Substitutions in a minibinder against a DUF7508 domain-containing protein

The target is a DUF7508 domain-containing protein from Alphaproteobacteria.

Target sequence: MSGLGIREAWRPFNQEAISELSAVLGVYEIGNSTGETLRIGYAGGRSLFGLRSELVDLLNASVPDGCCFRVECNMQYMSRWKELLMDHVARHGSIPPLNPPEDATNIGQLGQRVRGEQL

Starting binder sequence: GKKKEYIIVIVKDKDGNLYQYKLPLKDVLEKDIEEIKKNPEYVSKKTIKVYLEVAKKMGKEDIVKILEKALKEISKYKYIPEYEDEIYINILLQ

Structure prediction before any mutation:
Amino acid sequence: MSGLGIREAWRPFNQEAISELSAVLGVYEIGNSTGETLRIGYAGGRSLFGLRSELVDLLNASVPDGCCFRVECNMQYMSRWKELLMDHVARHGSIPPLNPPEDATNIGQLGQRVRGEQL
Amino acid sequence: GKKKEYIIVIVKDKDGNLYQYKLPLKDVLEKDIEEIKKNPEYVSKKTIKVYLEVAKKMGKEDIVKILEKALKEISKYKYIPEYEDEIYINILLQ
């Protein structure tokens, strides 16, 4: 229903699929085996080799078996990342379970719920 | 036997922390050079500078020219943050 998500099809989250990526900047999603989003992240200028290196680093961390990923090249990766997170919170009530908790303070602040027009 | 080449990239950030990355040279270089040639603005200046140093160390002059051209094209776009890390590159041959 929402047209805001990453359009690429899910790929298996493994070294072979990640190695097919280039070093572009952008955003990524990690999903479970049923396509439910577990993490939304980005590769920005601090990333040495873009989305490929960010996903390699994540694969080497502990993630559940059978995960999938999808990516989107995007030069406005910070704005796009926040957009994806805000959309996820609007649909699910919280940031994805594998996101660092501090990501919620950037987008899911009580400001949406405590805007001046709605006390 | 077959020989493997790896890129060892050591990054020292402005706070002095060291990070080490070991990447298969052929797979990484070919994919990223193709992307940089087509869409240099999609790849960070940091990545291109790393590969420029690698290409120079390997004596690959045609790749050096591609990367130098890409750096000039990227200077026209200011929407990607730049970092001033120290980068040390070693190439390992198995």

All structures and binding outcomes described here are computed predictions, not measurements.

Trial 1. Should the binder with S44->A and K46->R be considered a gain-of-binding variant? Prediction: No, it loses much of its binding relative to the starting design, our first reference. Binder S44, in a loop, only grazes target L25 and S47, while K46, in the second helix, rests against target L48. The variant cannot be placed on the target reliably, so there are no new contacts to explain the loss.

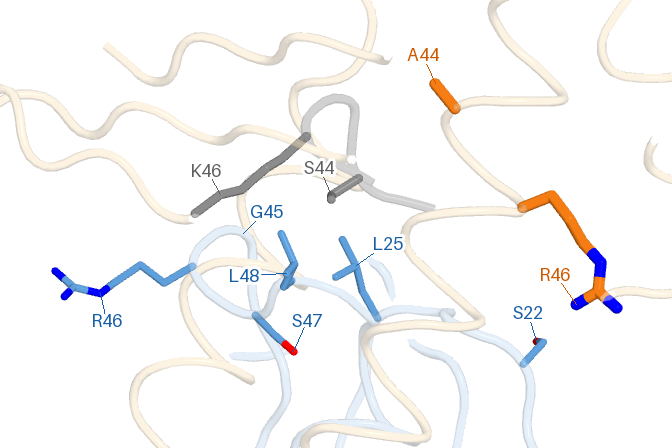
S44->A and K46->R overlaid on the earlier pose near target L25, S47 and L48, with old side chains gray, new ones orange and target residues blue. In every panel, a dashed line is a polar contact in that particular model; the text counts only contacts that most of the models share.

Trial 2. What is the consequence of Y21->H and S44->I for target engagement? Prediction: Probably much weaker engagement. Binder Y21, on the second strand, lies against target L48, and the variant again has no trustworthy pose. Histidine may cover that leucine less well, or branched isoleucine may crowd the binder's loop, but the two effects cannot be separated.

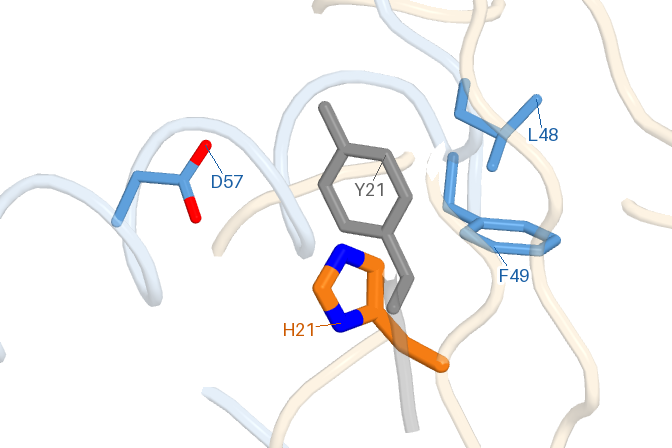
Y21->H overlaid on the earlier pose, with target L48, F49 and D57.

Trial 3. Would L23->E and P81->D strengthen how the binder grips the target? Prediction: Yes, binding strengthens, and this variant becomes the reference. On the second strand, binder E23 keeps the leucine's contact with target F49 and adds a salt bridge to target R52. In a loop where proline made no lasting contact, binder D81 meets target G44 and hydrogen-bonds to the target's G45 backbone and Y77. Both carboxylates find partners, so either or both could account for the gain.

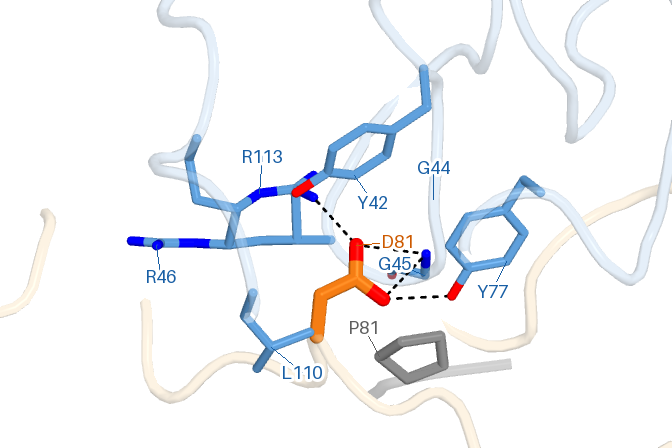
P81->D with the old binder overlaid on the new pose, near target G44, G45, R46 and Y77.

Trial 4. What would you expect if E23->L and S44->Q were applied to the binder? Prediction: Expect much weaker binding. No dependable pose emerges. Leucine cannot form the salt bridge to target R52, and glutamine adds bulk where binder S44 skims target L25, G44, G45 and S47. The starting design has a pose with L23, which casts some suspicion on the glutamine.

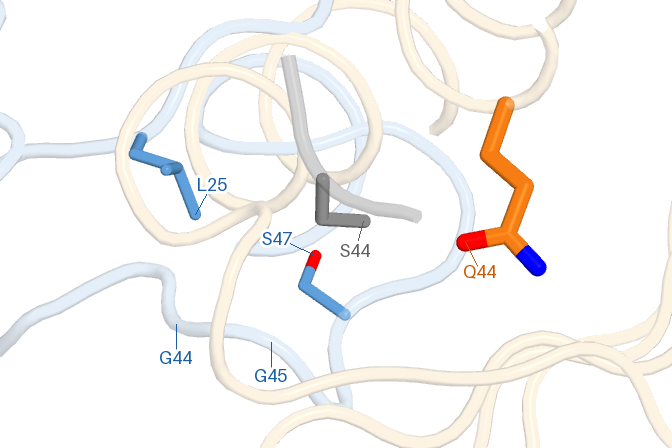
S44->Q overlaid on the earlier pose, with target L25, G44, G45 and S47.

Trial 5. Do E35->V and Y42->L make a gain-of-binding variant? Prediction: Yes, it gains binding and takes over as the reference. In the first helix, binder E35 lies against target V24, whereas valine only brushes target S22 and V24. Binder L42, in a loop, preserves the backbone hydrogen bond to target L25 and the contact with target C73, but gives up the tyrosine's contacts with target V24 and M75. Removing a charge beside a hydrophobic residue may help, though the contacts do not clearly explain the gain.

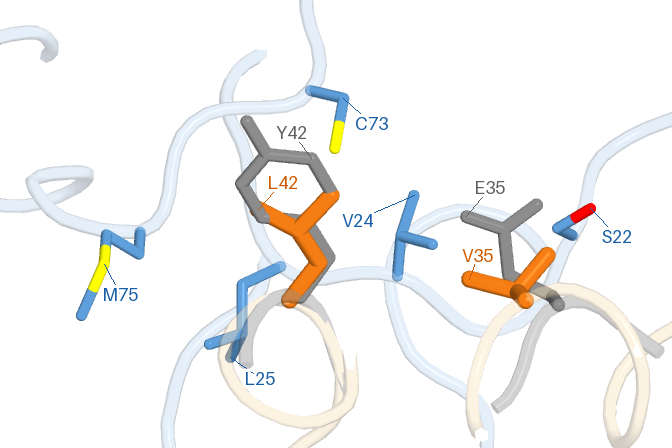
E35->V and Y42->L, with target S22, V24, L25, C73 and M75.

Trial 6. How would V43->L and Y51->K affect target engagement? Prediction: Probably weaker engagement. Binder L43 sits more closely against target A23 and V24 than valine does. In the second helix, however, binder Y51 lies against target F49 and hydrogen-bonds to target R52. Lysine loses both interactions and brings a positive charge near that arginine, a likely reason for the decline.

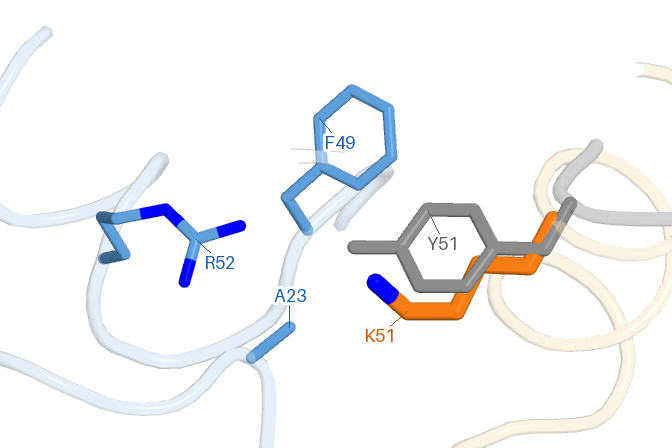
Y51->K, with target A23, F49 and R52.

Trial 7. Would Y21->D and D27->S tighten the binder's grip? Prediction: No, the grip weakens. Binder Y21 contacts target L48, F49 and S53 and hydrogen-bonds to target D57. Aspartate still reaches the two hydrophobic residues but replaces the hydrogen bond with a meeting of negative charges, which is probably unfavorable. In the first helix, serine also retains little of binder D27's contact with target R52.

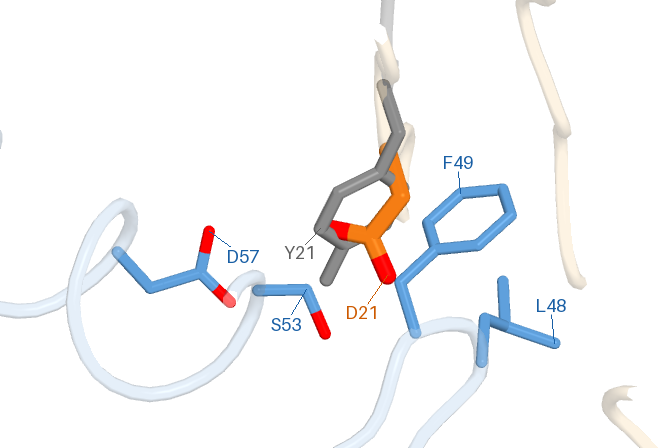
Y21->D, with target L48, F49, S53 and D57.

Trial 8. What would you expect from a binder carrying I7->Y and D81->Y? Prediction: Expect weaker binding, likely. Position 7, on the binder's first strand, touches target F49 with either side chain. Binder Y81 keeps only a contact with target R46, losing the aspartate's hydrogen bonds to target G45 and Y77. A large ring seems a poor replacement for a compact hydrogen-bond acceptor here.

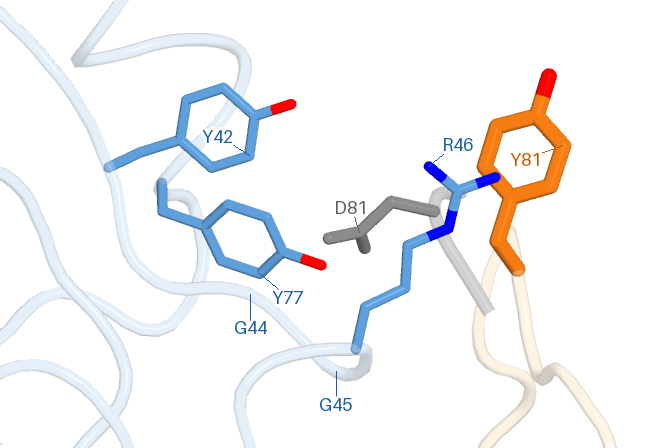
D81->Y, with target G44, G45, R46 and Y77.

Trial 9. Should K31->N with D81->A be considered a gain-of-binding variant? Prediction: No, it loses binding by a wide margin. Binder K31, in the first helix, hydrogen-bonds to the backbone of target S19 and L21, although its charge lies close to target R52. Neither the shorter N31 nor A81 keeps a stable contact with the target. Two sets of hydrogen bonds disappear together, so the loss cannot be assigned to one substitution.

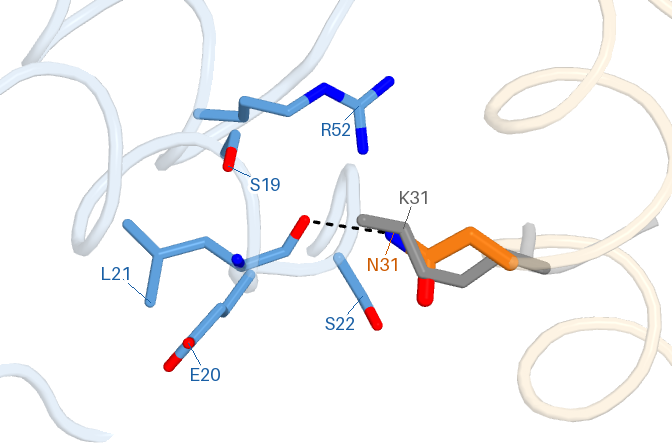
K31->N, with target S19, L21 and R52.

Trial 10. What do E41->Q and Y51->F mean for target engagement? Prediction: Probably no change in engagement. Binder loop residue 41 lies against target M75 with or without its charge. Binder F51 loses the hydrogen bond to target R52 but stays against target F49. Taken with trial 6, this suggests that the ring matters more than its hydroxyl.

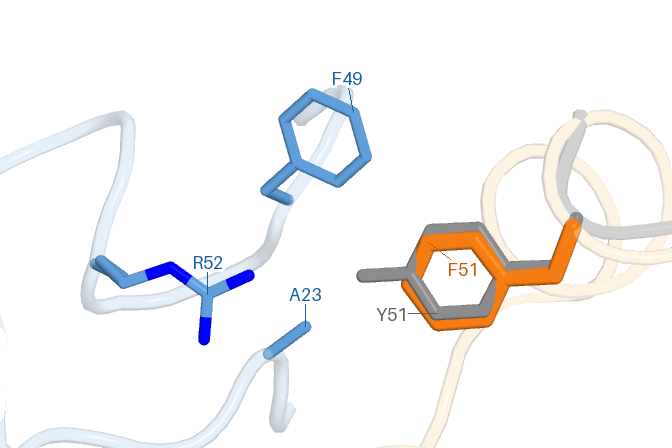
Y51->F, with target A23, F49 and R52.

Trial 11. Would Y21->K and L42->W strengthen the binder's hold? Prediction: No, binding stays roughly where it is, and the reference is kept. Binder K21 leaves target L48 but still touches F49, hydrogen-bonds to S53 and forms a salt bridge with D57. Unlike aspartate in trial 7, it complements the target's acid, which may offset the missing ring. Binder W42 keeps the backbone bond to target L25 and adds a contact with target M75.

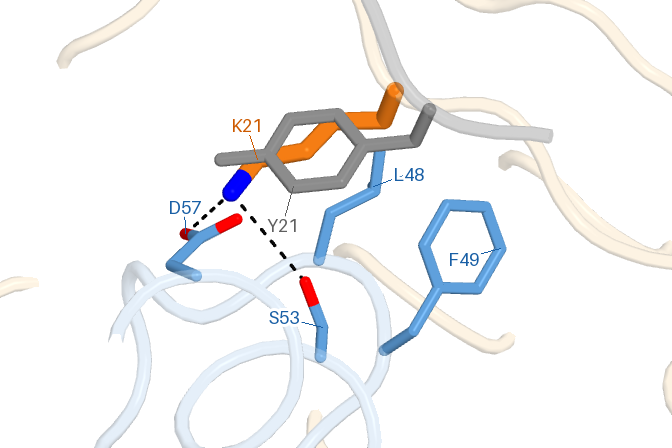
Y21->K, with target L48, F49, S53 and D57.

Trial 12. What would you expect if K31->L and S44->A were tested against the target? Prediction: Expect far weaker binding. Leucine cannot make the lysine's hydrogen bonds to target S19 and L21, and alanine removes the hydroxyl of binder S44, which now lies against target G45. The modelled complex is too uncertain to show whether either change is responsible.

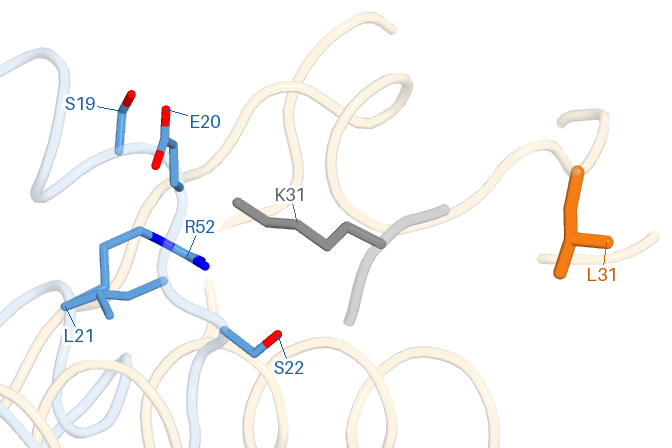
K31->L overlaid on the earlier pose, with target S19, E20, L21 and S22.

Trial 13. Do K46->E and T47->I yield a gain-of-binding variant? Prediction: No, it loses binding. In the second helix, binder K46 hydrogen-bonds to the backbone of target R46, and binder T47 to that of target L48. E46 loses hold of the target despite the opposite charge on R46, while I47 trades its hydrogen bond for contacts with target L48 and F49. Those contacts, and a new salt bridge from binder E84 to target R46, apparently do not make up for the backbone bonds.

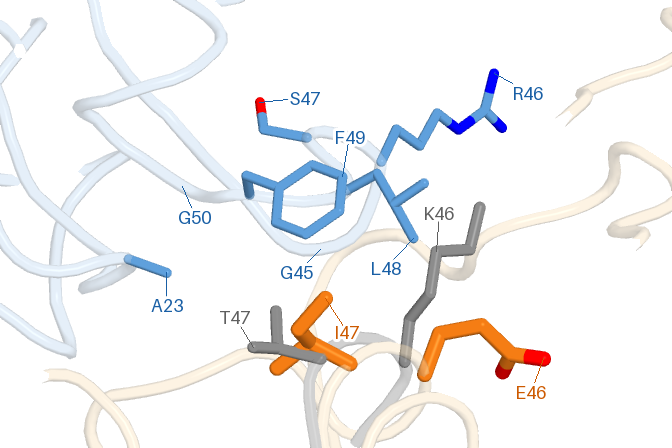
K46->E and T47->I, with target R46, L48 and F49.

Trial 14. What is the consequence of D27->Q and E41->L for target engagement? Prediction: Probably little or no change. Binder Q27 stays against target R52 and binder L41 against target M75, so neither position seems to need an acid. Binder K31 also loses its backbone hydrogen bonds and moves its charge away from target R52, with no apparent net cost.

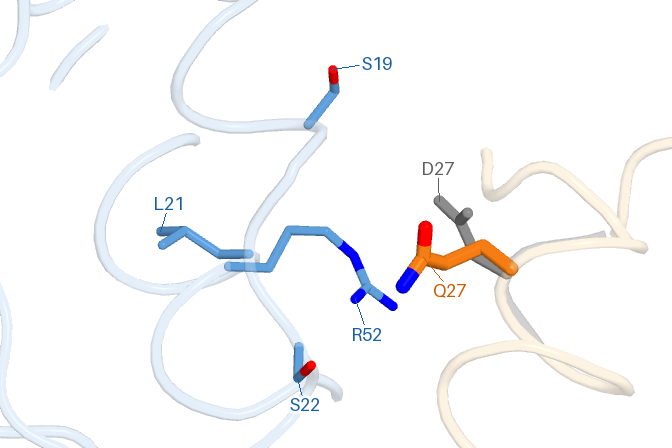
D27->Q, with target S19, L21, S22 and R52.

Trial 15. Would S44->A and D81->E strengthen the grip? Prediction: No, binding stays about the same. Binder A44 loses the contact with target G45 and just grazes L25. Alanine is tolerated here, so it is not enough by itself to explain trials 1 and 12. The longer E81 only brushes target G45 and Y77, without the aspartate's hydrogen bonds. The contacts do not explain why this costs so little, but keeping the negative charge may matter.

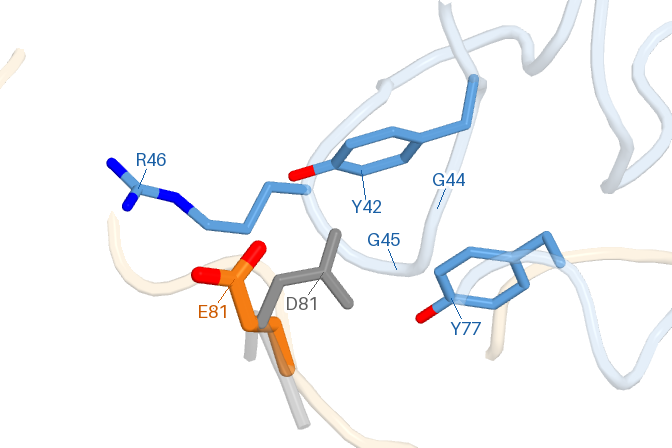
D81->E, with target G44, G45, R46 and Y77.

Trial 16. What would you expect if V35->Y and D81->Q were applied? Prediction: Expect much weaker binding, likely. Binder Y35 makes fuller contact with target S22 and V24 than valine does, but Q81 has no lasting target contact. Glutamine resembles glutamate without the charge, so the contrast with trial 15 hints that binder position 81 favors an acid. The tyrosine could also contribute to the loss.

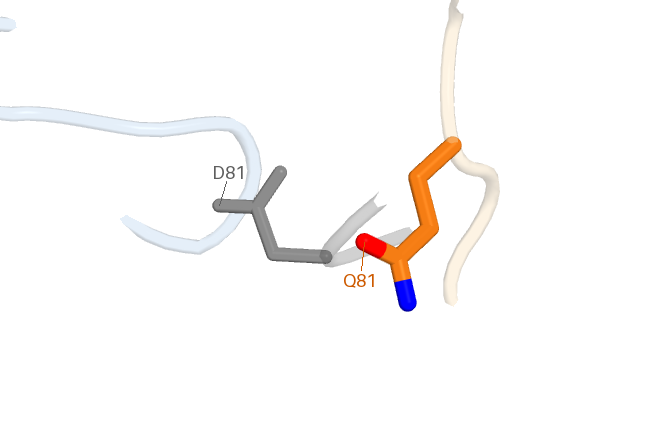
D81->Q with the old binder overlaid on the new pose, and no target residue near enough to draw.

Trial 17. Should E23->L with L42->Y be considered a gain-of-binding variant? Prediction: No, it loses binding. Both substitutions restore starting residues. Binder Y42 makes the same contacts with target L25 and C73 as leucine, while binder L23 keeps target F49 but loses the salt bridge to target R52. That bridge is the likelier cause, consistent with trials 3 and 4.

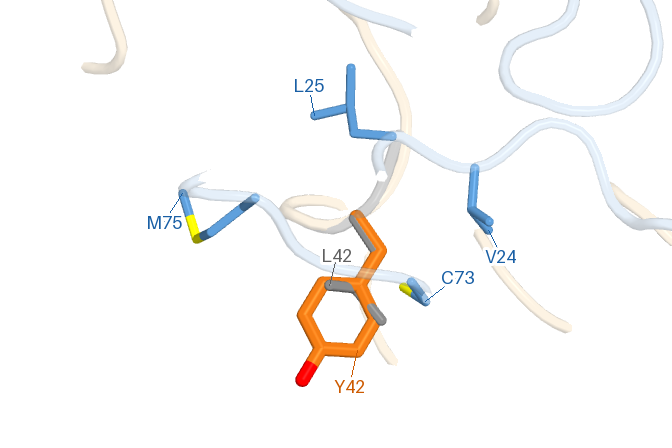
L42->Y, with target V24, L25, C73 and M75.

Trial 18. How would K31->L and E84->D affect target engagement? Prediction: Probably stronger engagement, making this the new reference. Binder L31 trades the lysine's backbone hydrogen bonds for contact with target E20 and S22, and removes a positive charge near target R52. Binder position 84, in a loop, has no stable target contact before or after, but neighboring D85 gains a salt bridge to target R46. Either substitution could help. K31->L also appears in trial 12, so its effect seems to depend on the accompanying change.

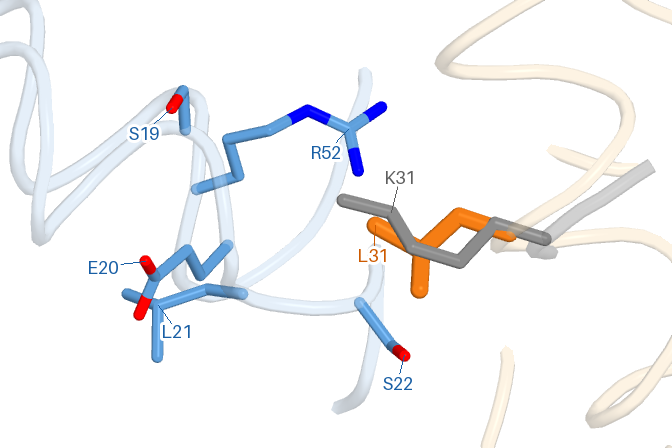
K31->L, with target S19, E20, L21, S22 and R52.

The best design overall is that of trial 18, which carries L23->E, K31->L, E35->V, Y42->L, P81->D and E84->D. It is predicted to bind far better than the starting design, with a confidently modelled interface.

Final binder sequence: GKKKEYIIVIVKDKDGNLYQYKEPLKDVLELDIEVIKKNPELVSKKTIKVYLEVAKKMGKEDIVKILEKALKEISKYKYIDEYDDEIYINILLQ

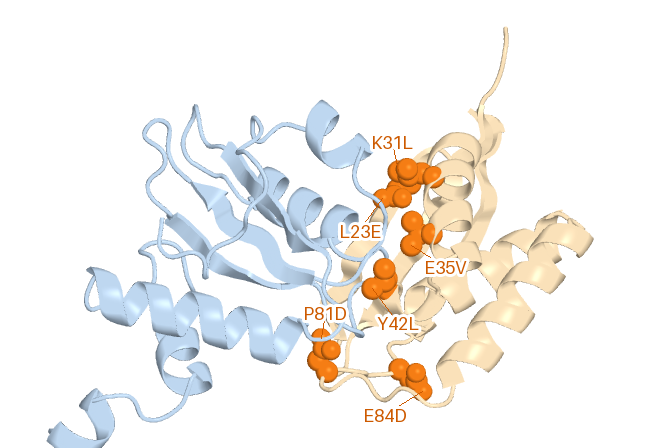
The whole final complex, with the target pale blue, the binder pale orange and side chains that differ from the start as orange spheres.

What does this target want from a binder? Because substitutions come in pairs, the preferences at single positions are inferences. The predictions favor hydrophobic cover for target L48 and F49, supplied by binder V9, V11, Y21, V50 and an aromatic ring at 51. They favor acids around the target's arginines: binder E23 and D32 pair with R52, and binder D85 with R46. Binder position 81 also does best with an acid, and aspartate hydrogen-bonds to target G45 and Y77.

The predictions also favor keeping binder K46 and T47, which hydrogen-bond to the target backbone, and tyrosine or lysine at 21, facing target D57. Binder residue 42 holds target L25 through its backbone and accepts leucine or tryptophan, while positions 27 and 41 tolerate glutamine. The best design has nonpolar side chains at 31 and 35, beside target S22 and V24.

The changes to avoid, on these predictions, are an acid at binder position 21, lysine at 51, and loss of the acid at 23 or 81. Side chains larger than serine at binder position 44 also call for caution, since neither variant carrying one has a reliable pose.